# Recognition of a FeoA-like domain by a minibinder

The target was a bacterial ferrous iron transporter FeoA-like domain-containing protein.

Target sequence: MVSLNHLTSGAQGRLVRLGGDRAFRRRLMELGLLPGTPVRLVRRAELGGVLEIEVRRSRLTVRLAEAAEVFVVAAE

Starting binder sequence: SDTKREYIEEIIEDALEHYKLRKSKSFSEVVEQIQGRFAWVQKKGILENFEGEISEEEIAELVSYDRLEETYERILNQ

Predicted starting complex, target first:
Amino acid sequence: MVSLNHLTSGAQGRLVRLGGDRAFRRRLMELGLLPGTPVRLVRRAELGGVLEIEVRRSRLTVRLAEAAEVFVVAAE
Amino acid sequence: SDTKREYIEEIIEDALEHYKLRKSKSFSEVVEQIQGRFAWVQKKGILENFEGEISEEEIAELVSYDRLEETYERILNQ
């Protein structure tokens, strides 16, 4: 398993484990991000230290430090 | 450093916390969802990333309806 930080843009994984602080975990769990849920790395911002992910039908921006705490496996 | 049991318990608590926040399904549907997610976890060998041992019987007990209901009541009292 790898962190979300290490996916290429456009790649999809399935969640294995969600780390991070309580606020971050709650934000993603409210979108339904649980083990087995697909997550896609949509793009990386060129200058912001952030990346955009897609969970179900929602998109959100996460910081690189937050993305380092999202662990996935490659989609089937 | 986390054990297989700790990972499983963490995932159960997260799923039940999500249910507590957003009751879009019945509790029995949530139980079935949790059980299906652990079938996936086992099939994909995800537990190999964690330490310790846990039997399939132990997992089945942890995600049983009665056990999940007990865990949910504990979460409600926090």
């Amino acid at each position: 398993m790898v962190s979300l930080n290490h996916l290429t843009s456009g790649a999809q994984g399935r969640l294995v484990r969600l780390g991070g602080d309580r606020a971050f975990r709650r934000r993603l769990m409210e979108l339904g991000l649980l083990p087995g849920t697909p997550v896609r790395l949509v793009r990386r911002a060129e200058l912001g230290g952030v990346l955009e992910i897609e969970v179900r039908r929602s998109r959100l921006t996460v910081r690189l430090a937050e993305a380092a705490e999202v662990f996935v496996v490659a989609a089937e | 450093s986390d054990t297989k049991r700790e990972y499983i318990e963490e995932i159960i608590e997260d799923a039940l916390e999500h249910y507590k926040l957003r009751k879009s399904k019945s509790f029995s549907e949530v139980v079935e969802q949790i059980q299906g997610r652990f079938a996936w976890v086992q099939k994909k060998g995800i537990l190999e990333n964690f330490e310790g041992e846990i039997s399939e019987e132990e997992i089945a007990e942890l995600v049983s309806y009665d056990r999940l209901e007990e865990t949910y009541e504990r979460i409600l009292n926090q």

All structures and outcomes described here were predicted by models, and none was tested in an experiment.

## The binder's helices and the target's strands

In trial 1, changing the binder's tryptophan 40 to phenylalanine left the ranking essentially unchanged. Phe40, in helix 2, lay against Arg14 and Val73 on the target's strands. The starting design could not be placed reliably on the target, so there were no earlier contacts to compare. It remained the parent, the best design so far and the basis for the next substitution.

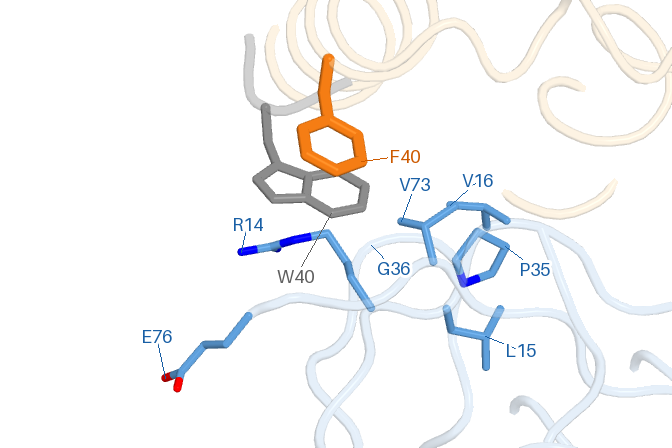
Tryptophan 40 to phenylalanine near target Arg14, Val16 and Val73, with the old side chain in gray, the new one in orange and target residues in blue. Each close-up shows one of several predicted models, with close polar atoms joined by dashes; the description keeps to bonds found in a majority of the models.

Trial 2 changed tyrosine 7 to methionine in helix 1, and the variant ranked lower than the parent. A flexible chain had replaced an aromatic ring and its hydroxyl group, but neither design had a dependable pose, so no particular contact could account for the decline.

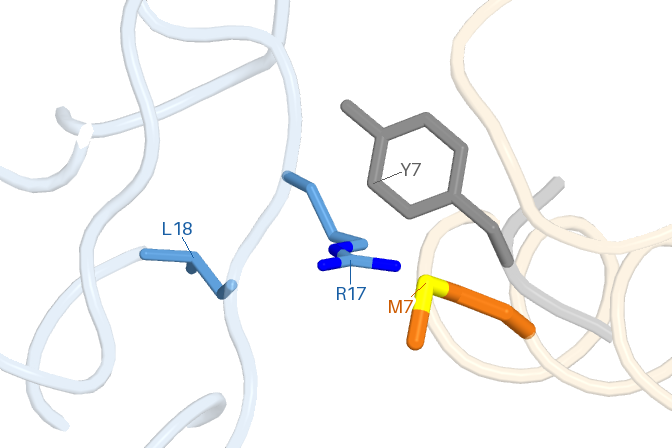
Tyrosine 7 to methionine near target Arg17 and Leu18, with the old binder laid onto the new pose.

Trial 3 combined glutamate 10 to tryptophan with histidine 18 to tyrosine, and the pair underperformed the parent in silico. Both substitutions added bulk to helix 1, and the first also removed a negative charge. The binder's placement was still uncertain, and their effects could not be separated.

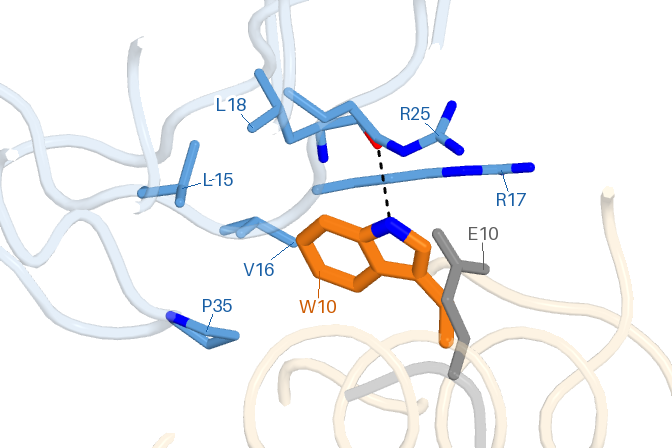
Glutamate 10 to tryptophan, with target Val16, Arg17, Arg25 and Pro35.

With aspartate 2 to methionine, trial 4 ranked higher and supplied a new parent. The binder now adopted a well-defined pose in which Met2, in the loop at its amino terminus, rested against target Arg17. Arginine has a hydrocarbon stem beneath its charged tip, and this may have offered methionine a suitable surface.

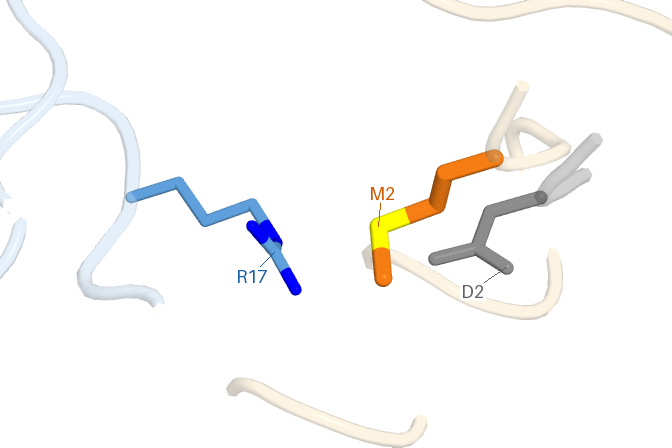
Aspartate 2 to methionine beside target Arg17.

## The target's backbone at Met1, Val16 and Pro35

Trial 5, asparagine 49 to valine in a binder loop, ranked level with the parent and was not kept. Asn49 had touched target Met1 and formed a hydrogen bond to its backbone. Valine preserved the packing but has no polar side-chain group, which suggested that this hydrogen bond contributed little.

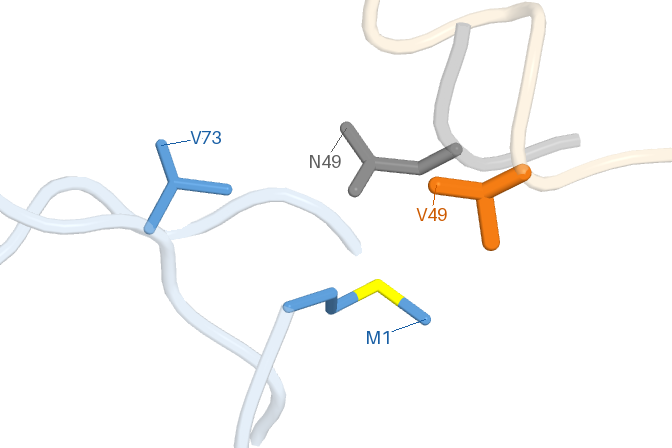
Asparagine 49 to valine, with target Met1 and Val73.

When trial 6 changed tyrosine 7 to glutamate, the design ranked far lower. In the parent, Tyr7 formed a hydrogen bond to the backbone of target Val16 and leaned against target Arg17, whereas the variant had no reliable pose. An acid might seem a natural partner for the arginine, but a carboxylate can neither donate a hydrogen bond nor offer the broad face of a ring. Either shortcoming may have mattered.

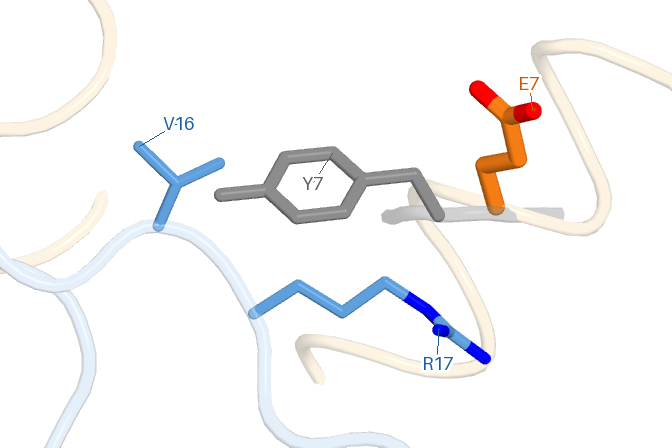
Tyrosine 7 to glutamate near target Val16 and Arg17, with the variant laid onto the parent's pose.

Trial 7 changed alanine 15 to tyrosine and outperformed the parent in silico by a wide margin. Ala15, in helix 1, had made no lasting contact with the target. Tyr15 reached Leu34 and Pro35 in a target loop and formed a hydrogen bond to the Pro35 backbone. Aromatic rings fit well against proline, and this combination of nonpolar packing and a polar anchor probably explained the gain.

Other contacts shifted too. Binder Glu13 lost its salt bridge to target Arg22, binder Asp14 stopped packing against target Arg25, and binder Arg37 came close to the similarly charged Arg14 of the target. The design, now carrying Met2 and Tyr15, became the parent.

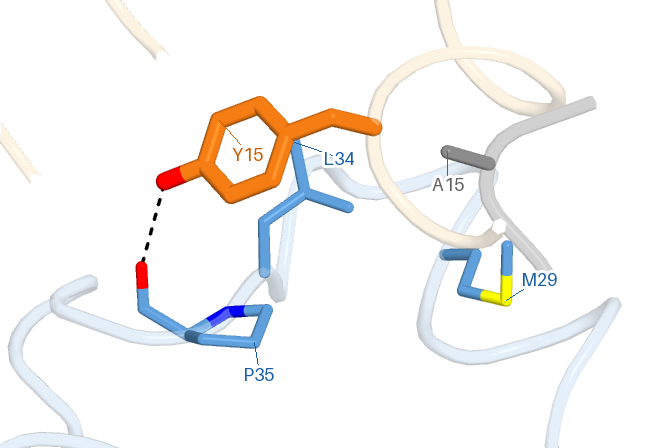
Alanine 15 to tyrosine, with target Met29, Leu34 and Pro35.

Trial 8 repeated tyrosine 7 to glutamate in this new parent, and again the variant ranked far lower. Tyr7 had been packed against target Val16 and hydrogen-bonded to its backbone, and with glutamate the binder could no longer be positioned with confidence. The contacts made by Tyr15 apparently could not compensate for those of Tyr7.

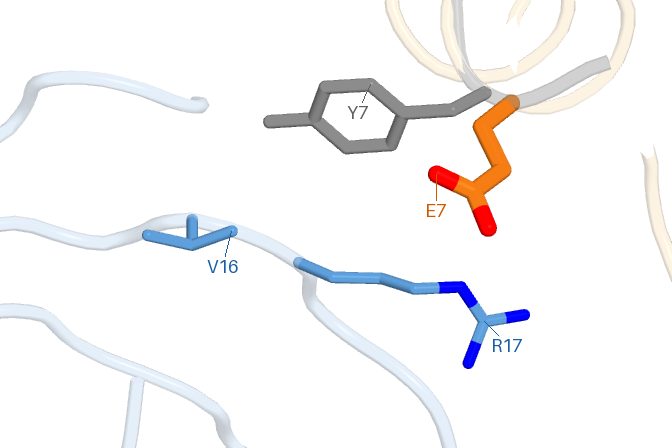
Tyrosine 7 to glutamate beside target Val16 and Arg17, with the variant superimposed on the pose of the Tyr15 parent.

## Helix 1 and its neighbors across the interface

In trial 9, tyrosine 7 to tryptophan together with leucine 21 to histidine greatly underperformed the parent in silico. Trp7 kept the packing and backbone hydrogen bond at target Val16 and also reached target Arg17. Leu21 had only grazed target Arg26 and Glu30, while His21 lay against Arg26 and formed a hydrogen bond with it.

Elsewhere, binder Glu13 and Glu17 gained contacts with target Arg22, and binder Asp14 packed against target Arg25. However, binder Tyr15 parted from target Leu34, and binder Trp40 from target Val73. Those nonpolar losses may have outweighed the gains, but the contacts did not clearly explain so large a fall or implicate either substitution alone.

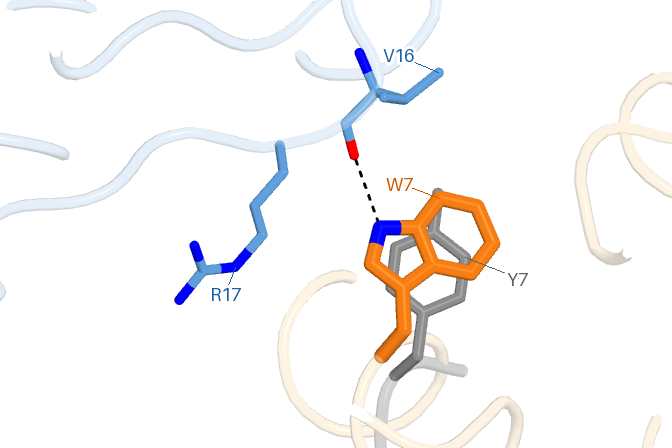
Tyrosine 7 to tryptophan, with target Val16 and Arg17.

Trial 10 paired aspartate 14 to threonine with isoleucine 46 to glutamine, and it ranked far below the parent. Binder Asp14 had formed a salt bridge with Arg25 and touched Met29, both on the target's helix, while Ile46, in a binder loop, had covered target Val16. The variant had no dependable pose. Removing the charge, placing a polar amide against a nonpolar patch, or both could have been responsible.

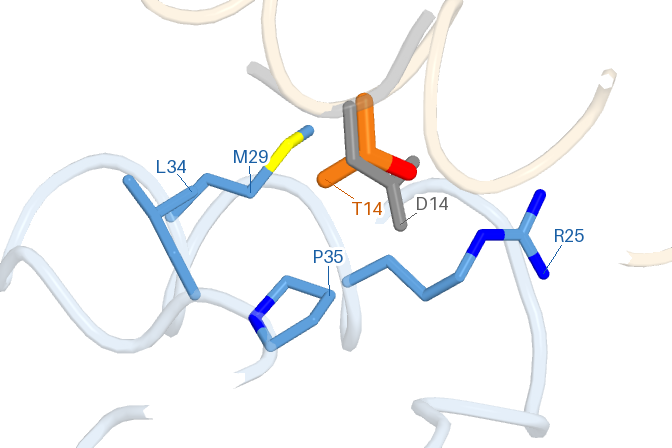
Aspartate 14 to threonine, with target Arg25, Met29, Leu34 and Pro35.

Tyrosine 15 to histidine and lysine 44 to aspartate, made together in trial 11, gave a design that ranked lower. The shorter His15 still met target Pro35 but lacked tyrosine's backbone hydrogen bond and its contact with target Leu34. In helix 2, Lys44 had only brushed target Glu76, and Asp44 made no persistent contact. Binder Trp40 also left target Val73.

In exchange, binder Tyr7 reached target Arg17, binder Glu17 paired with target Arg22, and binder Arg37 was no longer close to the charge of target Arg14. The reduced contact at position 15 was a plausible cause of the decline, although the trial did not isolate it.

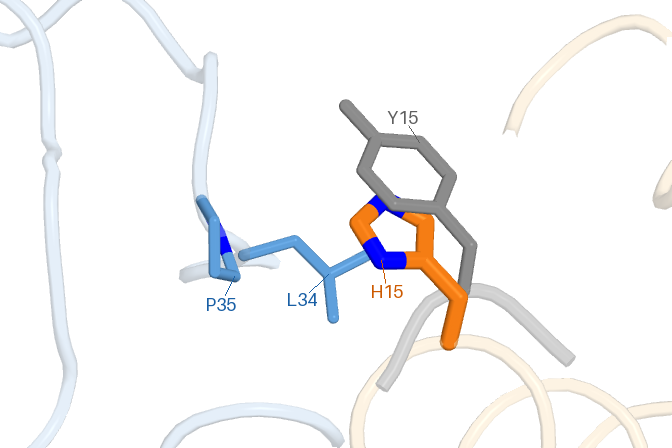
Tyrosine 15 to histidine beside target Leu34 and Pro35.

## The surface around target Pro35 and Gly36

Trial 12 combined isoleucine 11 to threonine with arginine 37 to phenylalanine, and the design ranked far higher. Thr11, in helix 1, touched target Pro35 as isoleucine had. Arg37, in helix 2, had lain over target Pro35 and Gly36 with its positive charge near target Arg14. Phe37 retained that packing, extended it to target Val16 and removed the meeting of like charges.

Meanwhile, binder Glu10 moved its salt bridge from target Arg17 to Arg25 and packed against its new partner. Binder Tyr7 gained contact with target Arg17, and binder Trp40 lost contact with target Gly36. A neutral ring on this largely nonpolar patch offered the readiest explanation, but the gain belonged to the pair. Both substitutions were carried into the new parent.

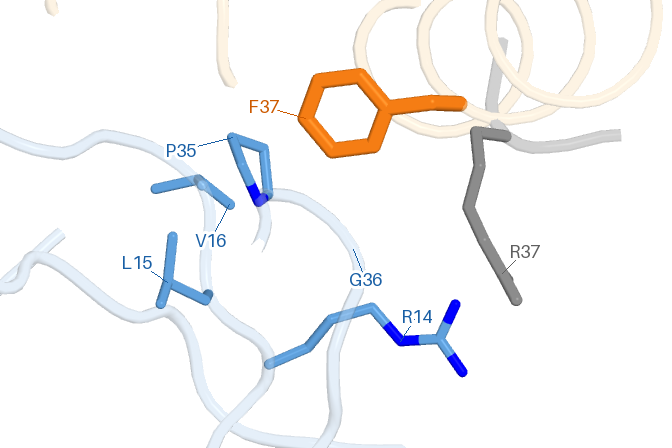
Arginine 37 to phenylalanine, with target Arg14, Val16, Pro35 and Gly36.

## The target's chain ends and Arg26

Changing lysine 44 to glutamate in trial 13 made no appreciable difference to the ranking. In this parent, Lys44 formed a salt bridge with Glu76 at the target's carboxyl terminus, whereas Glu44 found no stable partner. Ion pairs at flexible chain ends often contribute little, as appeared to be the case here. Lysine was retained.

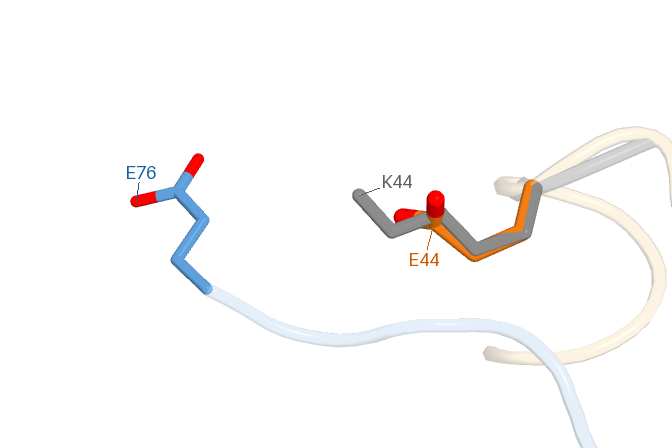
Lysine 44 to glutamate near target Glu76.

Trial 14, asparagine 49 to histidine, ranked alongside the parent and was set aside. Both side chains rested against target Met1, so the ring seemed to offer nothing beyond what the amide had provided.

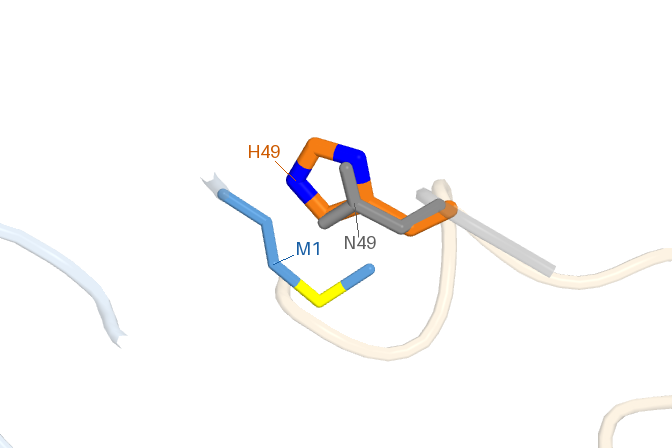
Asparagine 49 to histidine beside target Met1.

In trial 15, leucine 21 to methionine with asparagine 49 to leucine performed much like the parent in silico. Binder position 21 still met target Arg26, and position 49 still met target Met1. Binder Glu10 gained a salt bridge to target Arg17 without evident benefit, and neither substitution was carried forward.

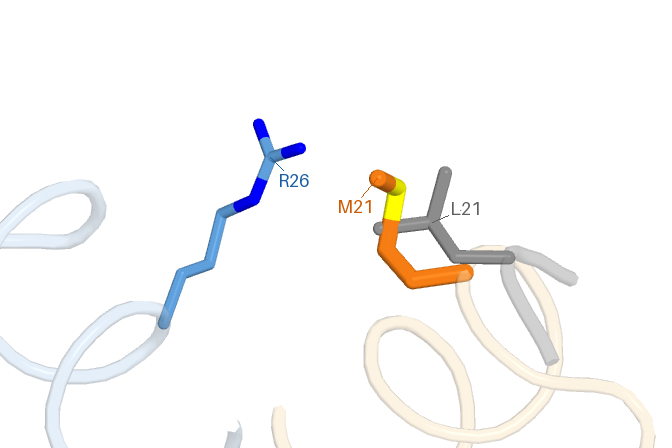
Leucine 21 to methionine beside target Arg26.

## The Pro35 patch and the adjoining target helix

Trial 16 changed phenylalanine 37 to aspartate, and the variant underperformed the parent heavily in silico. Phe37 had spanned target Val16, Pro35 and Gly36, and with aspartate no reliable pose emerged. Although target Arg14 was nearby, a short, charged side chain was probably a poor match for this surface, where it would have to shed water while providing little packing.

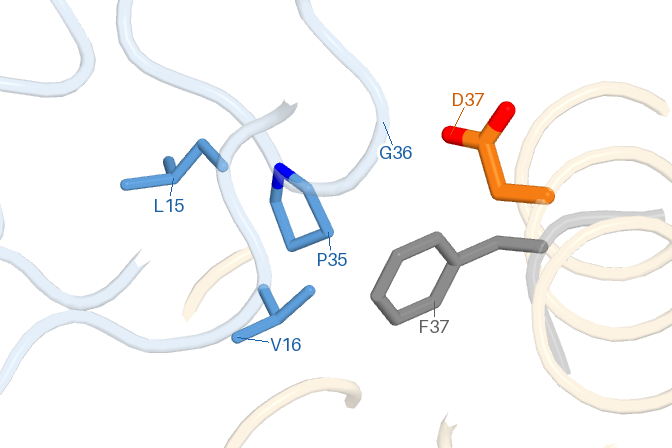
Phenylalanine 37 to aspartate, with target Leu15, Val16, Pro35 and Gly36.

Aspartate 14 to glutamate, in trial 17, ranked far lower than the parent. Glu14 kept the salt bridge to target Arg25 and the contact with target Met29, but no longer packed against Arg25. Binder Glu10 lost both its packing and its salt bridge with that arginine, and binder Phe37 withdrew from target Val16. A new hydrogen bond from the binder's own Arg22 to the backbone of target Glu30 did not compensate. The charge was unchanged, so the extra methylene group seemed enough to disturb the neighboring fit.

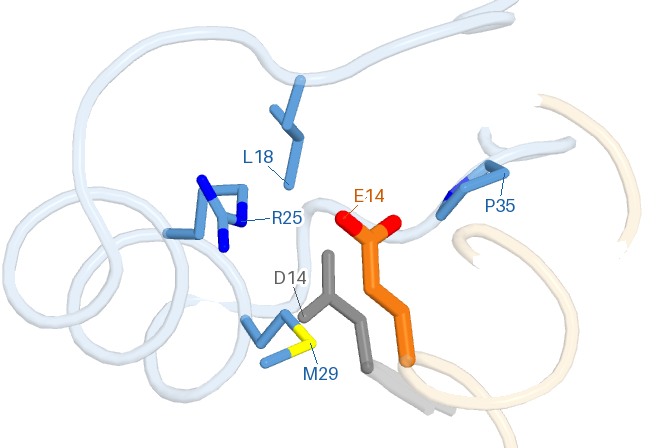
Aspartate 14 to glutamate, with target Leu18, Arg25, Met29 and Pro35.

## The interface as a whole

The design from trial 12 ranked highest overall, far above the start. It carried aspartate 2 to methionine, isoleucine 11 to threonine, alanine 15 to tyrosine and arginine 37 to phenylalanine.

Final binder sequence: SMTKREYIEETIEDYLEHYKLRKSKSFSEVVEQIQGFFAWVQKKGILENFEGEISEEEIAELVSYDRLEETYERILNQ

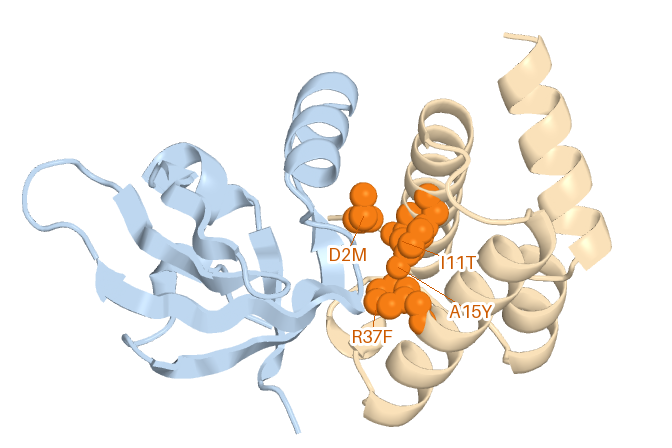
The whole final complex, with the target in pale blue, the binder in pale orange and the side chains that differ from the start as orange spheres.

The predictions favored aromatic and aliphatic side chains over the target's strands and Pro35 loop. Tyrosine suited binder positions 7 and 15, where it combined packing with hydrogen bonds to the target backbone at Val16 and Pro35, respectively. Phenylalanine suited position 37, between those target residues. Binder Trp40 and Ile46 covered target Val16 and Val73, while binder Thr11 met target Pro35 and binder His18 met target Met29 and Leu34. The individual requirements of these supporting positions were less clear.

Against the target's basic helix, the predictions favored acids. Binder Glu10 and Asp14 paired with target Arg25, and binder Glu17 with target Arg22 and Arg26. Binder positions 44 and 49 were comparatively tolerant, and position 21 accepted methionine. Met2 was favored when introduced, although it was not among the final contacts.

The substitutions to avoid, by these predictions, were glutamate or methionine at position 7, a charged side chain at position 37, and the longer acid at position 14. Smaller side chains at position 15 also fared less well than tyrosine. Overall, the models favored a close fit around target Val16, Pro35 and Arg25 over extra polar contacts at the target's chain ends.